Engineer: The target is a cystatin domain-containing protein from Flavobacterium: MSNQTLASLEPIVGGWSEFQKLTVEDLLVFNKALEGYVGVKYTPTKVAIQIVAGTNYRFRCTASVPPYDDAYESVVKIIKPLEGDPYVVKITRI

The starting nanobody, numbered sequentially along its chain, is: DVQLVESGGGLVQPGGSLRLSCAASESINSKNAMAWYRQGPGEQRELVAVIGIWDIIVYADSVKGRFTISRDNAKNMVYLLMSNLRPEDTAVYYCNRDGKPPWGQGTQVTVSS

Backbone model:
Amino acid sequence: MSNQTLASLEPIVGGWSEFQKLTVEDLLVFNKALEGYVGVKYTPTKVAIQIVAGTNYRFRCTASVPPYDDAYESVVKIIKPLEGDPYVVKITRI
Amino acid sequence: DVQLVESGGGLVQPGGSLRLSCAASESINSKNAMAWYRQGPGEQRELVAVIGIWDIIVYADSVKGRFTISRDNAKNMVYLLMSNLRPEDTAVYYCNRDGKPPWGQGTQVTVSS
């Protein structure tokens, strides 16, 4: 029996997790969903997830438009369905 | 399809260092995420490090502070610099784009005294 003291389900099923650092898997989802986005550099800093049939994501990002350095904060909402690639649903400046 | 060839593995003592290389058969520019995976004996393949668009990087907790992923898009190369190696880092290491086939042959890293 492997170590059961580590919570394998950090997010509450059906509810949103707290904002936390990205795992390697979270970054892969983010990058796949943002394929083809141009112009704005979204740098994810934290992520909250909601386990449903697939997984819903809220990535807290700093956003900037190269070559300009001024940045603002945004939340990038992504859905990863059970089948198919993750995709951006909405980007909201905060 | 992109072919990926891993190299740089070998036998090393605990505390040692290795630099793994991943050569891609075609351009895998900064618009794609690239990742290193590893598979130890009798284990499932696990994600170790990701370098994403804009060179944003995340590491698995087990290797953070010891491993460094990088890439050279002009040469279609991805690297993994492994430092302070431990016996539990023993595995076949693979590079990949999205965790899906095809997989390269991988490169064996063995950490043993």
């Amino acid at each position: 029996m492997s170590n059961q003291t580590l919570a394998s389900l950090e997010p509450i099923v059906g509810g949103w997790s707290e904002f936390q650092k990205l795992t390697v898997e979270d970054l892969l989802v983010f990058n796949k969903a943002l394929e083809g986005y141009v112009g704005v550099k979204y740098t994810p800093t934290k992520v909250a997830i909601q386990i449903v049939a697939g997984t819903n994501y809220r990535f807290r990002c700093t956003a900037s438009v190269p070559p300009y350095d001024d940045a603002y904060e945004s939340v990038v909402k992504i859905i990863k369905p059970l089948e198919g690639d993750p995709y951006v649903v909405k980007i909201t400046r905060i | 399809d992109v072919q990926l060839v891993e190299s740089g593995g070998g036998l090393v003592q605990p505390g040692g260092s290795l630099r793994l290389s991943c050569a891609a058969s075609e351009s895998i520019n900064s618009k794609n995420a690239m990742a290193w995976y590893r598979q130890g004996p009798g284990e499932q393949r696990e994600l170790v490090a990701v370098i994403g668009i804009w060179d944003i990087i995340v590491y698995a907790d087990s290797v953070k502070g010891r491993f460094t992923i990088s890439r050279d898009n002009a040469k279609n190369m991805v690297y993994l610099l492994m430092s302070n190696l431990r016996p539990e880092d023993t595995a076949v290491y693979y590079c990949n784009r999205d965790g899906k086939p095809p997989w390269g042959q991988g490169t064996q890293v063995t950490v043993s005294s």

Analyst: All structures and effects on binding here are computed predictions, not laboratory measurements.

Engineer: What does the binder mutation Ile57Tyr, in CDR2, do?

Analyst: It ranks lower than the starting design, which remains the template. Isoleucine only grazes the target's Leu27, and the larger aromatic ring does the same. The contacts don't explain the drop.

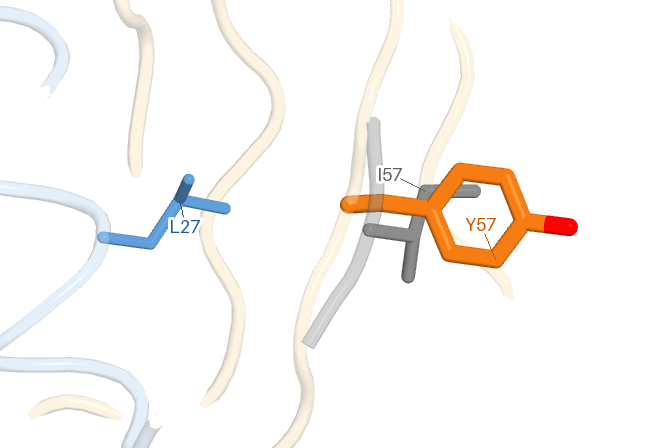
Ile57Tyr beside Leu27, with the old side chain gray, the new one orange and target residues blue. Here and below, any dashes link polar atoms that lie close in one sampled model; the text follows the consensus of the predictions, so the two can differ.

Engineer: And Ile57Met?

Analyst: Computed binding goes down again. Methionine is hydrophobic and more flexible than isoleucine, yet it makes the same marginal contact with the target's Leu27.

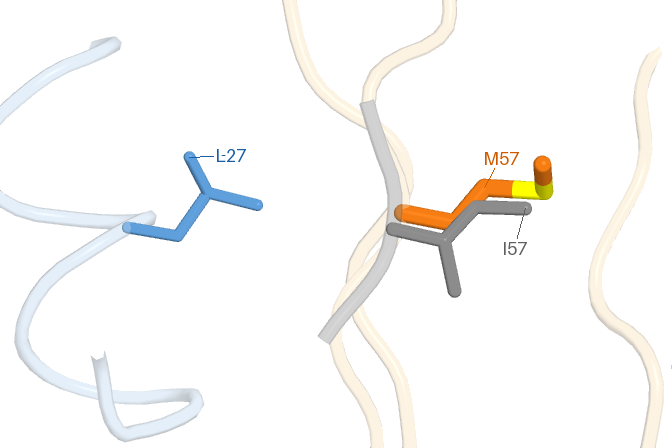
Ile57Met near the target's Leu27.

Engineer: What about Ile53Thr, also in CDR2?

Analyst: This scores above the template and replaces it. Isoleucine packs against the target's Leu34 while its backbone hydrogen-bonds to the target's Asn31. Threonine keeps that bond and trades the packing for a side-chain hydrogen bond to the same asparagine. Pairing a hydroxyl with that polar amide probably accounts for the gain.

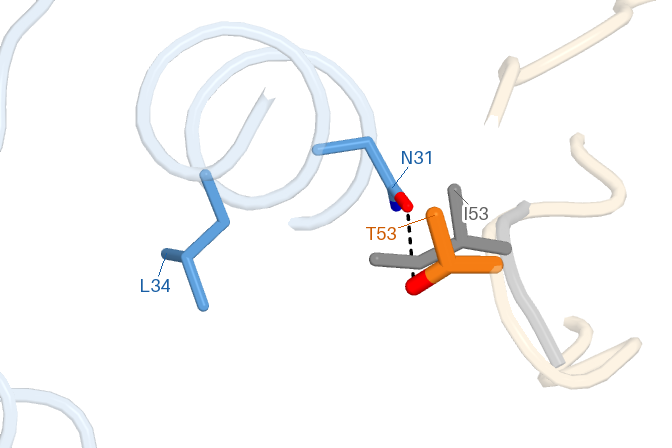
Ile53Thr with the target's Asn31 and Leu34.

Engineer: With Thr53 in place, how does Ile57Lys fare?

Analyst: It ranks lower. Lysine brushes the target's Leu27 as isoleucine does, with no partner for its charge. The neighboring binder residue Ile56 also loses its packing on the target's Pro44, which may contribute.

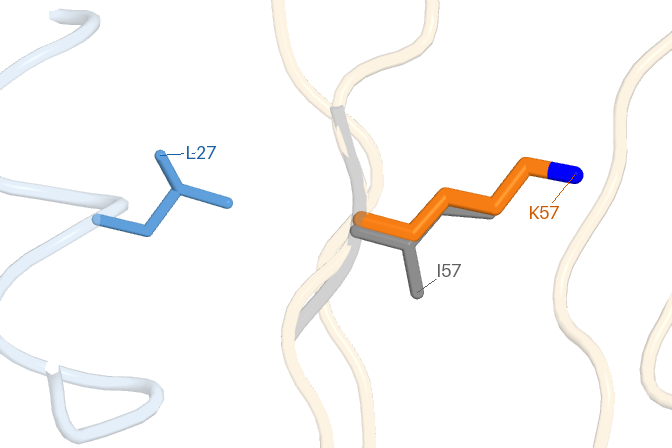
Ile57Lys close to the target's Leu27.

Engineer: The next step is Val50Thr/Trp54Phe/Val58Leu, all in CDR2.

Analyst: Computed binding falls sharply, and the complex has no reliable predicted arrangement. In the template, Val50 rests on the target's Val24, Leu27 and Leu28, Val58 on its Leu22, Thr23, Val24 and Leu27, and Trp54 on its Lys41 and Pro66. A hydroxyl on that greasy patch, a smaller ring or a longer branch could each spoil the fit, but their effects can't be separated.

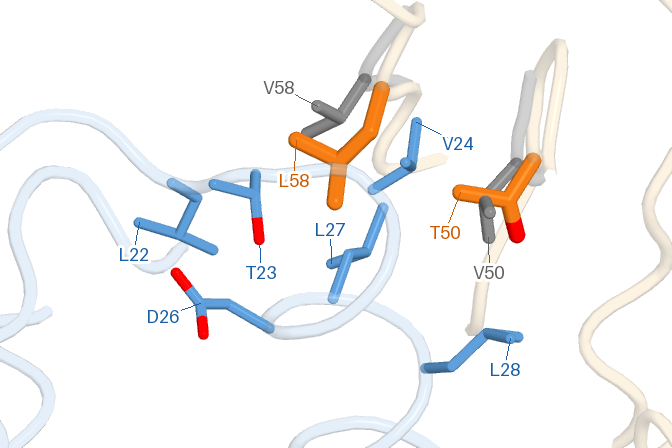
Val58Leu and Val50Thr overlaid on the template's pose, near the target's Leu22, Val24, Leu27 and Leu28.

Engineer: How about Gly52Tyr/Arg97His/Asp98Leu, spanning CDR2 and CDR3?

Analyst: That scores far below the template, with no dependable pose. Gly52 lies just within reach of the target's Leu27 and Asn31, where a ring may not fit. Arg97 skims the target's Leu28, and Asp98 forms a salt bridge with its Lys32 that leucine cannot make. No single mutation can be blamed.

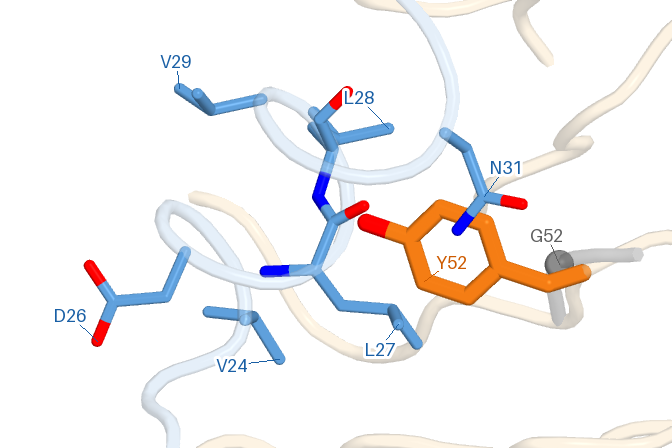
Gly52Tyr placed on the template's pose, by the target's Leu27, Leu28 and Asn31.

Engineer: What happens with Ala33Tyr, in CDR1?

Analyst: It ranks much lower, and the binder's placement becomes uncertain. Alanine's methyl group sits directly against the target's Asn31, so tyrosine is probably too bulky for the space.

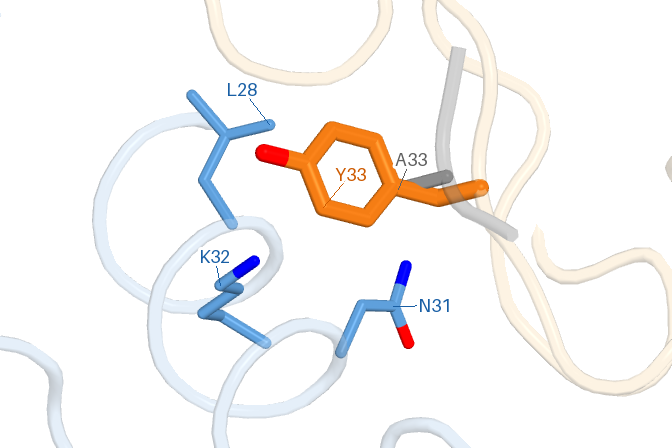
Ala33Tyr with the target's Leu28, Asn31 and Lys32.

Engineer: And Gly52Lys alone?

Analyst: Computed binding drops steeply, leaving no trustworthy pose. Glycine lets CDR2 pass close to the target's helix at Leu27 and Asn31. A long, charged side chain could crowd that approach or distort the loop.

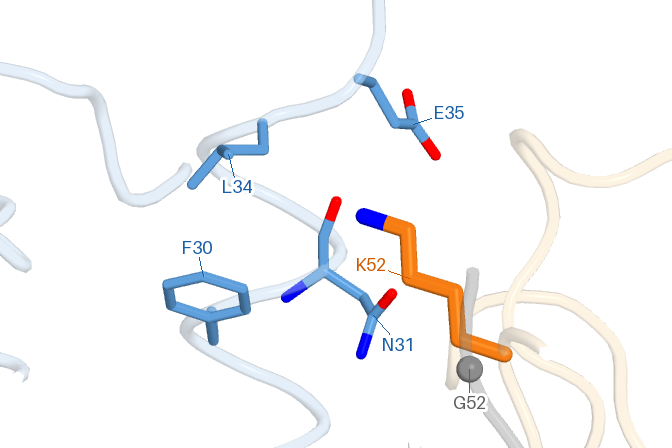
Gly52Lys superposed on the template's pose, near the target's Phe30, Asn31, Leu34 and Glu35.

Engineer: What about the opposite charge, Gly52Glu?

Analyst: It too ranks far lower, without a settled pose. Since both charges fare badly, the likelier problem is lack of room beside the target's Leu27 and Asn31, or a need for glycine's backbone freedom.

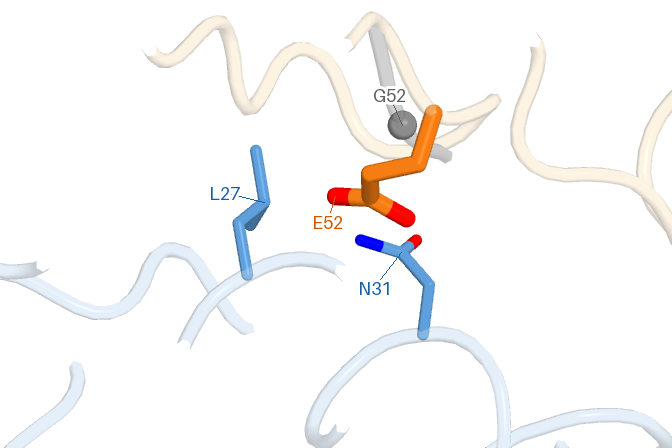
Gly52Glu set on the template's pose, beside the target's Leu27 and Asn31.

Engineer: What does Lys31Arg do in the binder's CDR1?

Analyst: It scores about level with the template, so Lys31 stays. Lysine packs on the target's Val38, whereas arginine only brushes Val38 and Glu35. The positive charge is kept, but the guanidinium group forms no hydrogen bonds with the target here.

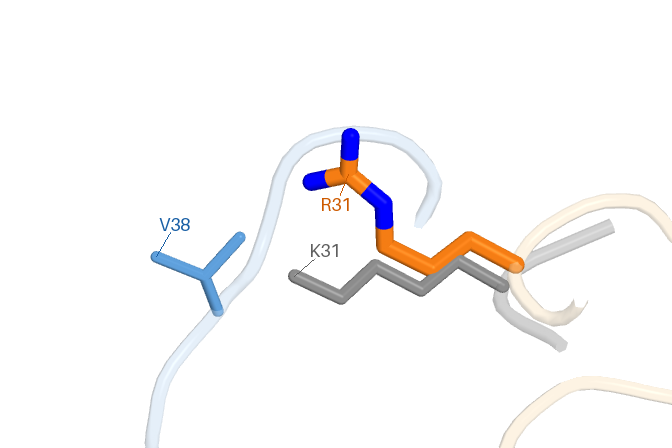
Lys31Arg next to the target's Val38.

Engineer: And Ala35Arg, at the end of CDR1?

Analyst: Computed binding goes down heavily, and no pose is convincing. Alanine makes slight contact with the target's Leu28. A large charged group probably sits poorly by that hydrophobic residue, and it might also disturb the nanobody's own packing.

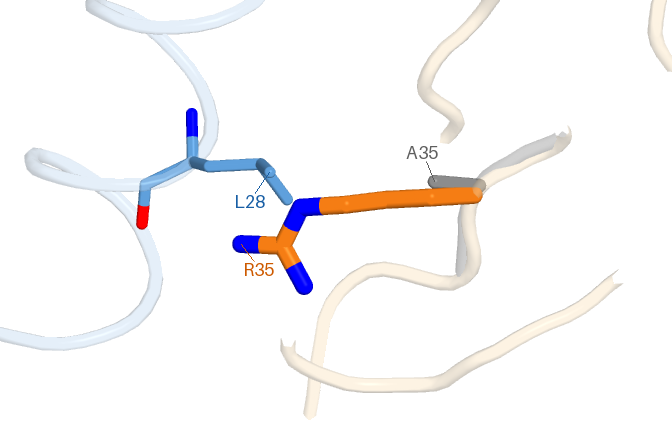
Ala35Arg overlaid on the template's pose, near the target's Leu28.

Engineer: How does Ala33Ile/Tyr59Trp/Arg97Thr compare, with a mutation in each CDR?

Analyst: It scores well below the template and cannot be placed reliably. In the template, Tyr59 and Arg97 only graze the target's Val24 and Leu28, respectively. Enlarging Ala33 against the target's Asn31 is a plausible cause, given the tyrosine result, but it isn't isolated here.

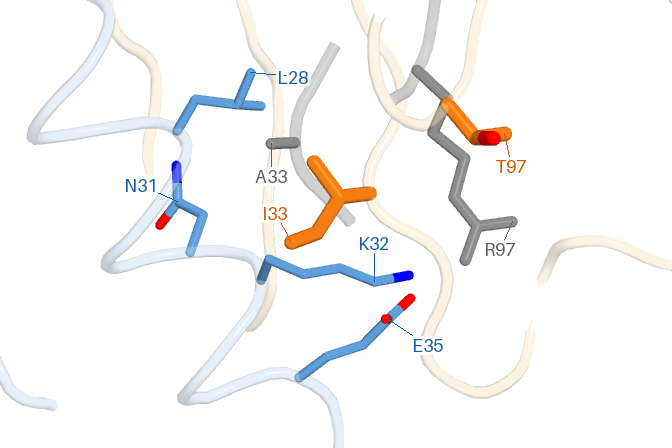
Ala33Ile and Arg97Thr with the target's Leu28, Asn31, Lys32 and Glu35.

Engineer: Next is Gly52Asp/Thr53Arg/Val58Gly, within CDR2.

Analyst: This ranks far lower, again with an uncertain pose. It puts a side chain at position 52, removes the hydroxyl that bonds to the target's Asn31, and strips away the valine covering the target's Leu22, Thr23, Val24 and Leu27. Any of these could be costly.

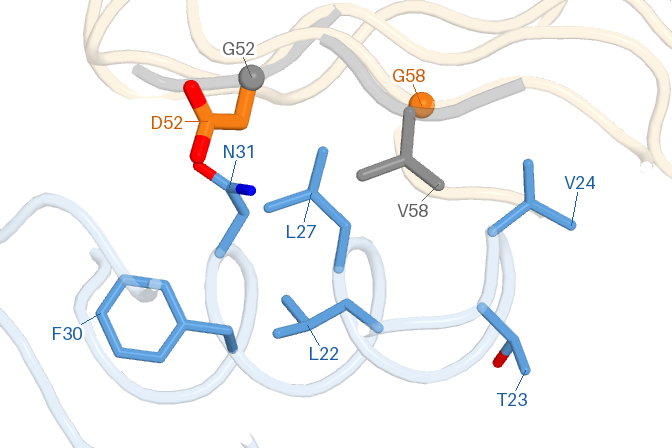
Val58Gly and Gly52Asp laid on the template's pose, near the target's Leu22, Val24, Leu27 and Asn31.

Engineer: What about Ile56Val/Tyr59Trp/Arg97Ala?

Analyst: Computed binding is much weaker, and the pose is unresolved. In the template, Ile56 of CDR2 packs on the target's Leu27, Thr43 and Pro44, and the shorter valine may fill that space less well. However, this step and the earlier one with Tyr59Trp both also remove Arg97, so those lightly touching positions could matter too.

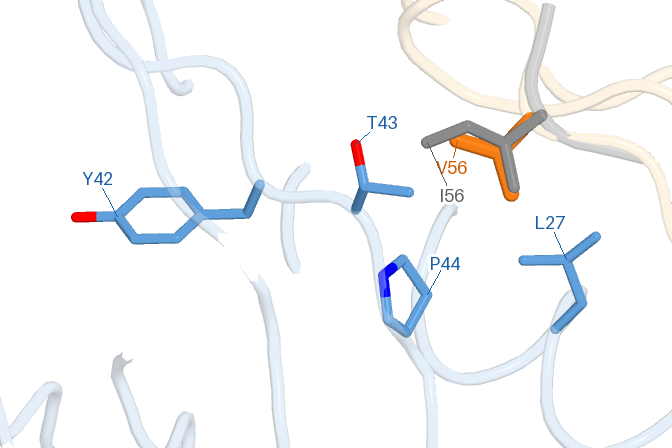
Ile56Val with the target's Leu27, Tyr42, Thr43 and Pro44.

Engineer: And Lys31Asn in the binder?

Analyst: The ranking is essentially unchanged, and the template stays. The shorter, neutral side chain gives up packing on the target's Val38 for light contact with Val38 and Glu35. The binder's Asp98 also loses its salt bridge to the target's Lys32, so neither interaction seems essential.

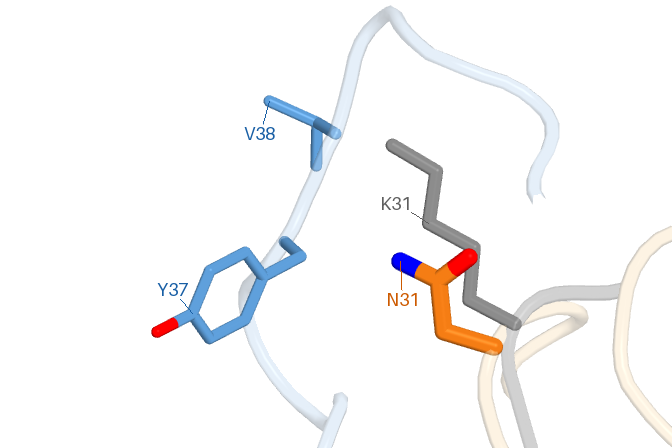
Lys31Asn near the target's Tyr37 and Val38.

Engineer: What does Lys31Arg/Thr53Met/Ile57Lys give?

Analyst: It scores far above the template and takes its place. Where lysine simply packs on the target's Val38, Arg31 keeps that packing and hydrogen-bonds to the target's backbone at Leu34, Glu35 and Tyr37. Its own backbone bonds to the target's Asn31. Arginine's spread of hydrogen-bond donors suits the exposed carbonyls at a helix end.

Met53 loses threonine's side-chain hydrogen bond, keeps the backbone bond to the target's Asn31, and packs along Asn31, Leu34 and Glu35. Lys57 still just grazes the target's Leu27.

Engineer: Which mutation is responsible?

Analyst: None can take the credit alone. By itself, Lys31Arg changes little and Ile57Lys ranks lower, while Thr53Met never appears separately. Methionine may help seat the loops so that arginine reaches the target's backbone, but that is an inference.

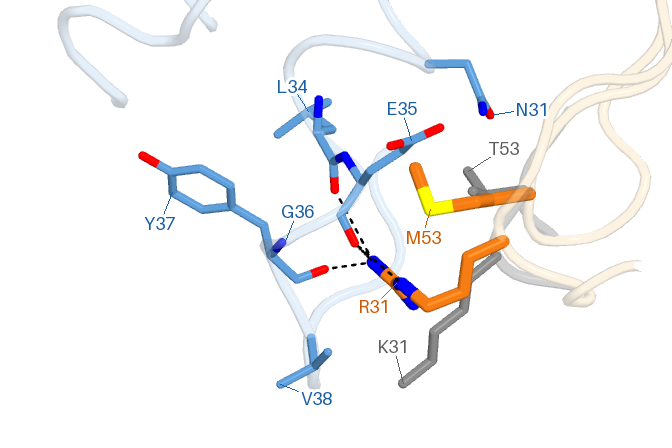
Lys31Arg and Thr53Met with the target's Asn31, Leu34, Glu35, Tyr37 and Val38.

Engineer: On that template, how does Ala33Thr do?

Analyst: It ranks much lower. Threonine still packs on the target's Asn31, but the binder's Arg31 loses its hydrogen bonds to the target's Asn31, Leu34 and Glu35. Even this modest extra bulk seems to shift CDR1 out of position.

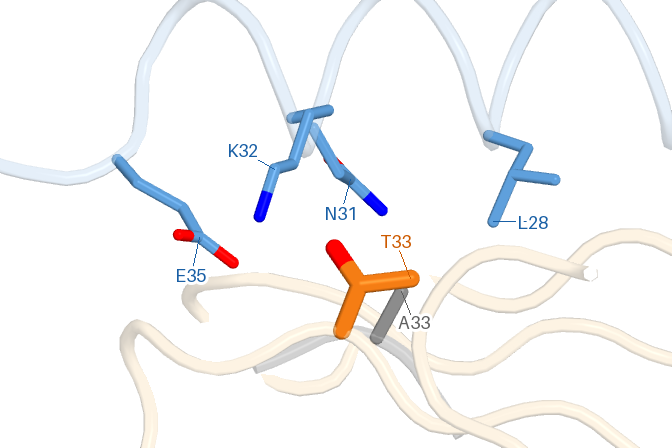
Ala33Thr with the target's Leu28, Asn31, Lys32 and Glu35.

Engineer: And Arg31Met/Ala33Asn/Trp54Gln?

Analyst: Computed binding goes down a long way, with no credible pose. Methionine cannot donate arginine's side-chain hydrogen bonds, asparagine enlarges position 33, and glutamine lacks the broad ring that lies on the target's Lys41 and Pro66. Their separate costs are unknown.

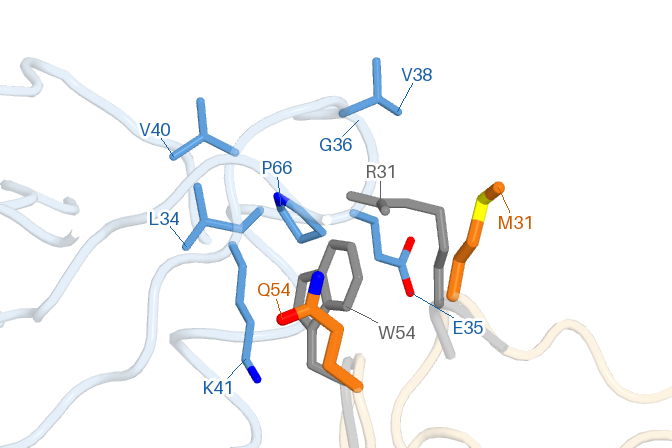
Arg31Met and Trp54Gln superposed on the template's pose, near the target's Leu34, Glu35, Val38, Lys41 and Pro66.

Engineer: What about Arg31Val/Met53Arg/Trp54Asn?

Analyst: That scores far below the template, and its placement is unreliable. Valine cannot reproduce Arg31's bonds to the target's backbone, arginine brings a charge to where Met53 packs on the target's Leu34, and Trp54's ring is gone. Each is a plausible contributor.

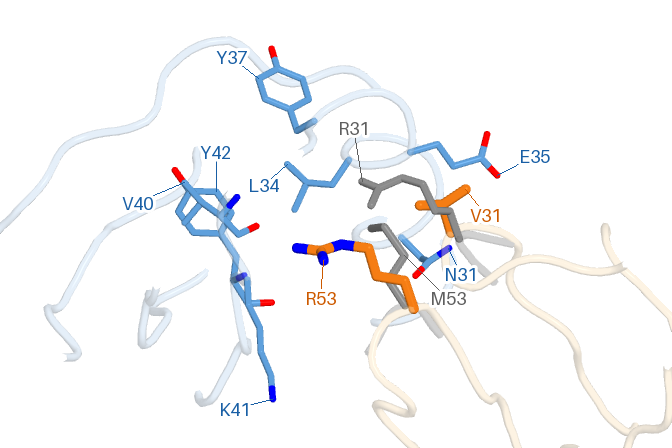
Met53Arg and Arg31Val placed on the template's pose, by the target's Asn31, Leu34, Glu35 and Tyr37.

Engineer: Which design is best overall?

Analyst: The one carrying Lys31Arg/Ile53Met/Ile57Lys relative to the start. It ranks far higher than the starting design and has a confidently predicted interface. Its sequence is: DVQLVESGGGLVQPGGSLRLSCAASESINSRNAMAWYRQGPGEQRELVAVIGMWDIKVYADSVKGRFTISRDNAKNMVYLLMSNLRPEDTAVYYCNRDGKPPWGQGTQVTVSS

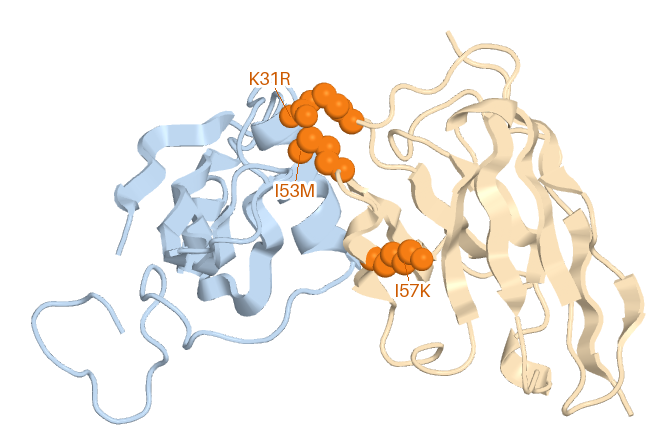
The whole final complex, with the target pale blue, the binder pale orange and side chains that differ from the start as orange spheres.

Engineer: So what does this target want from a binder?

Analyst: The predictions favor hydrophobic cover for the target's Val24, Leu27 and Leu28, supplied by the binder's framework Leu47 together with Val50, Ile56 and Val58, and a broad ring, Trp54, against the target's Lys41 and Pro66. That rests mainly on contacts, since Leu47 is never mutated and the others change only in combinations.

At the end of the target's helix, they favor the binder's Arg31 bonding to the backbone, in company with Met53 packing on Asn31, Leu34 and Glu35. The binder's Asn32 also hydrogen-bonds to the target's Glu35. Elsewhere, the binder's Asp61 forms a salt bridge with the target's Lys21, although the binder's Lys64 places a like charge nearby, and neither is varied.

The clearest thing to avoid is added bulk at the binder's Ala33 and Gly52, or an arginine in place of Ala35. Position 57 makes little contact, and no substitution there helps alone. The predictions favor keeping the small residues small and judging the longer side chains at positions 31 and 53 together.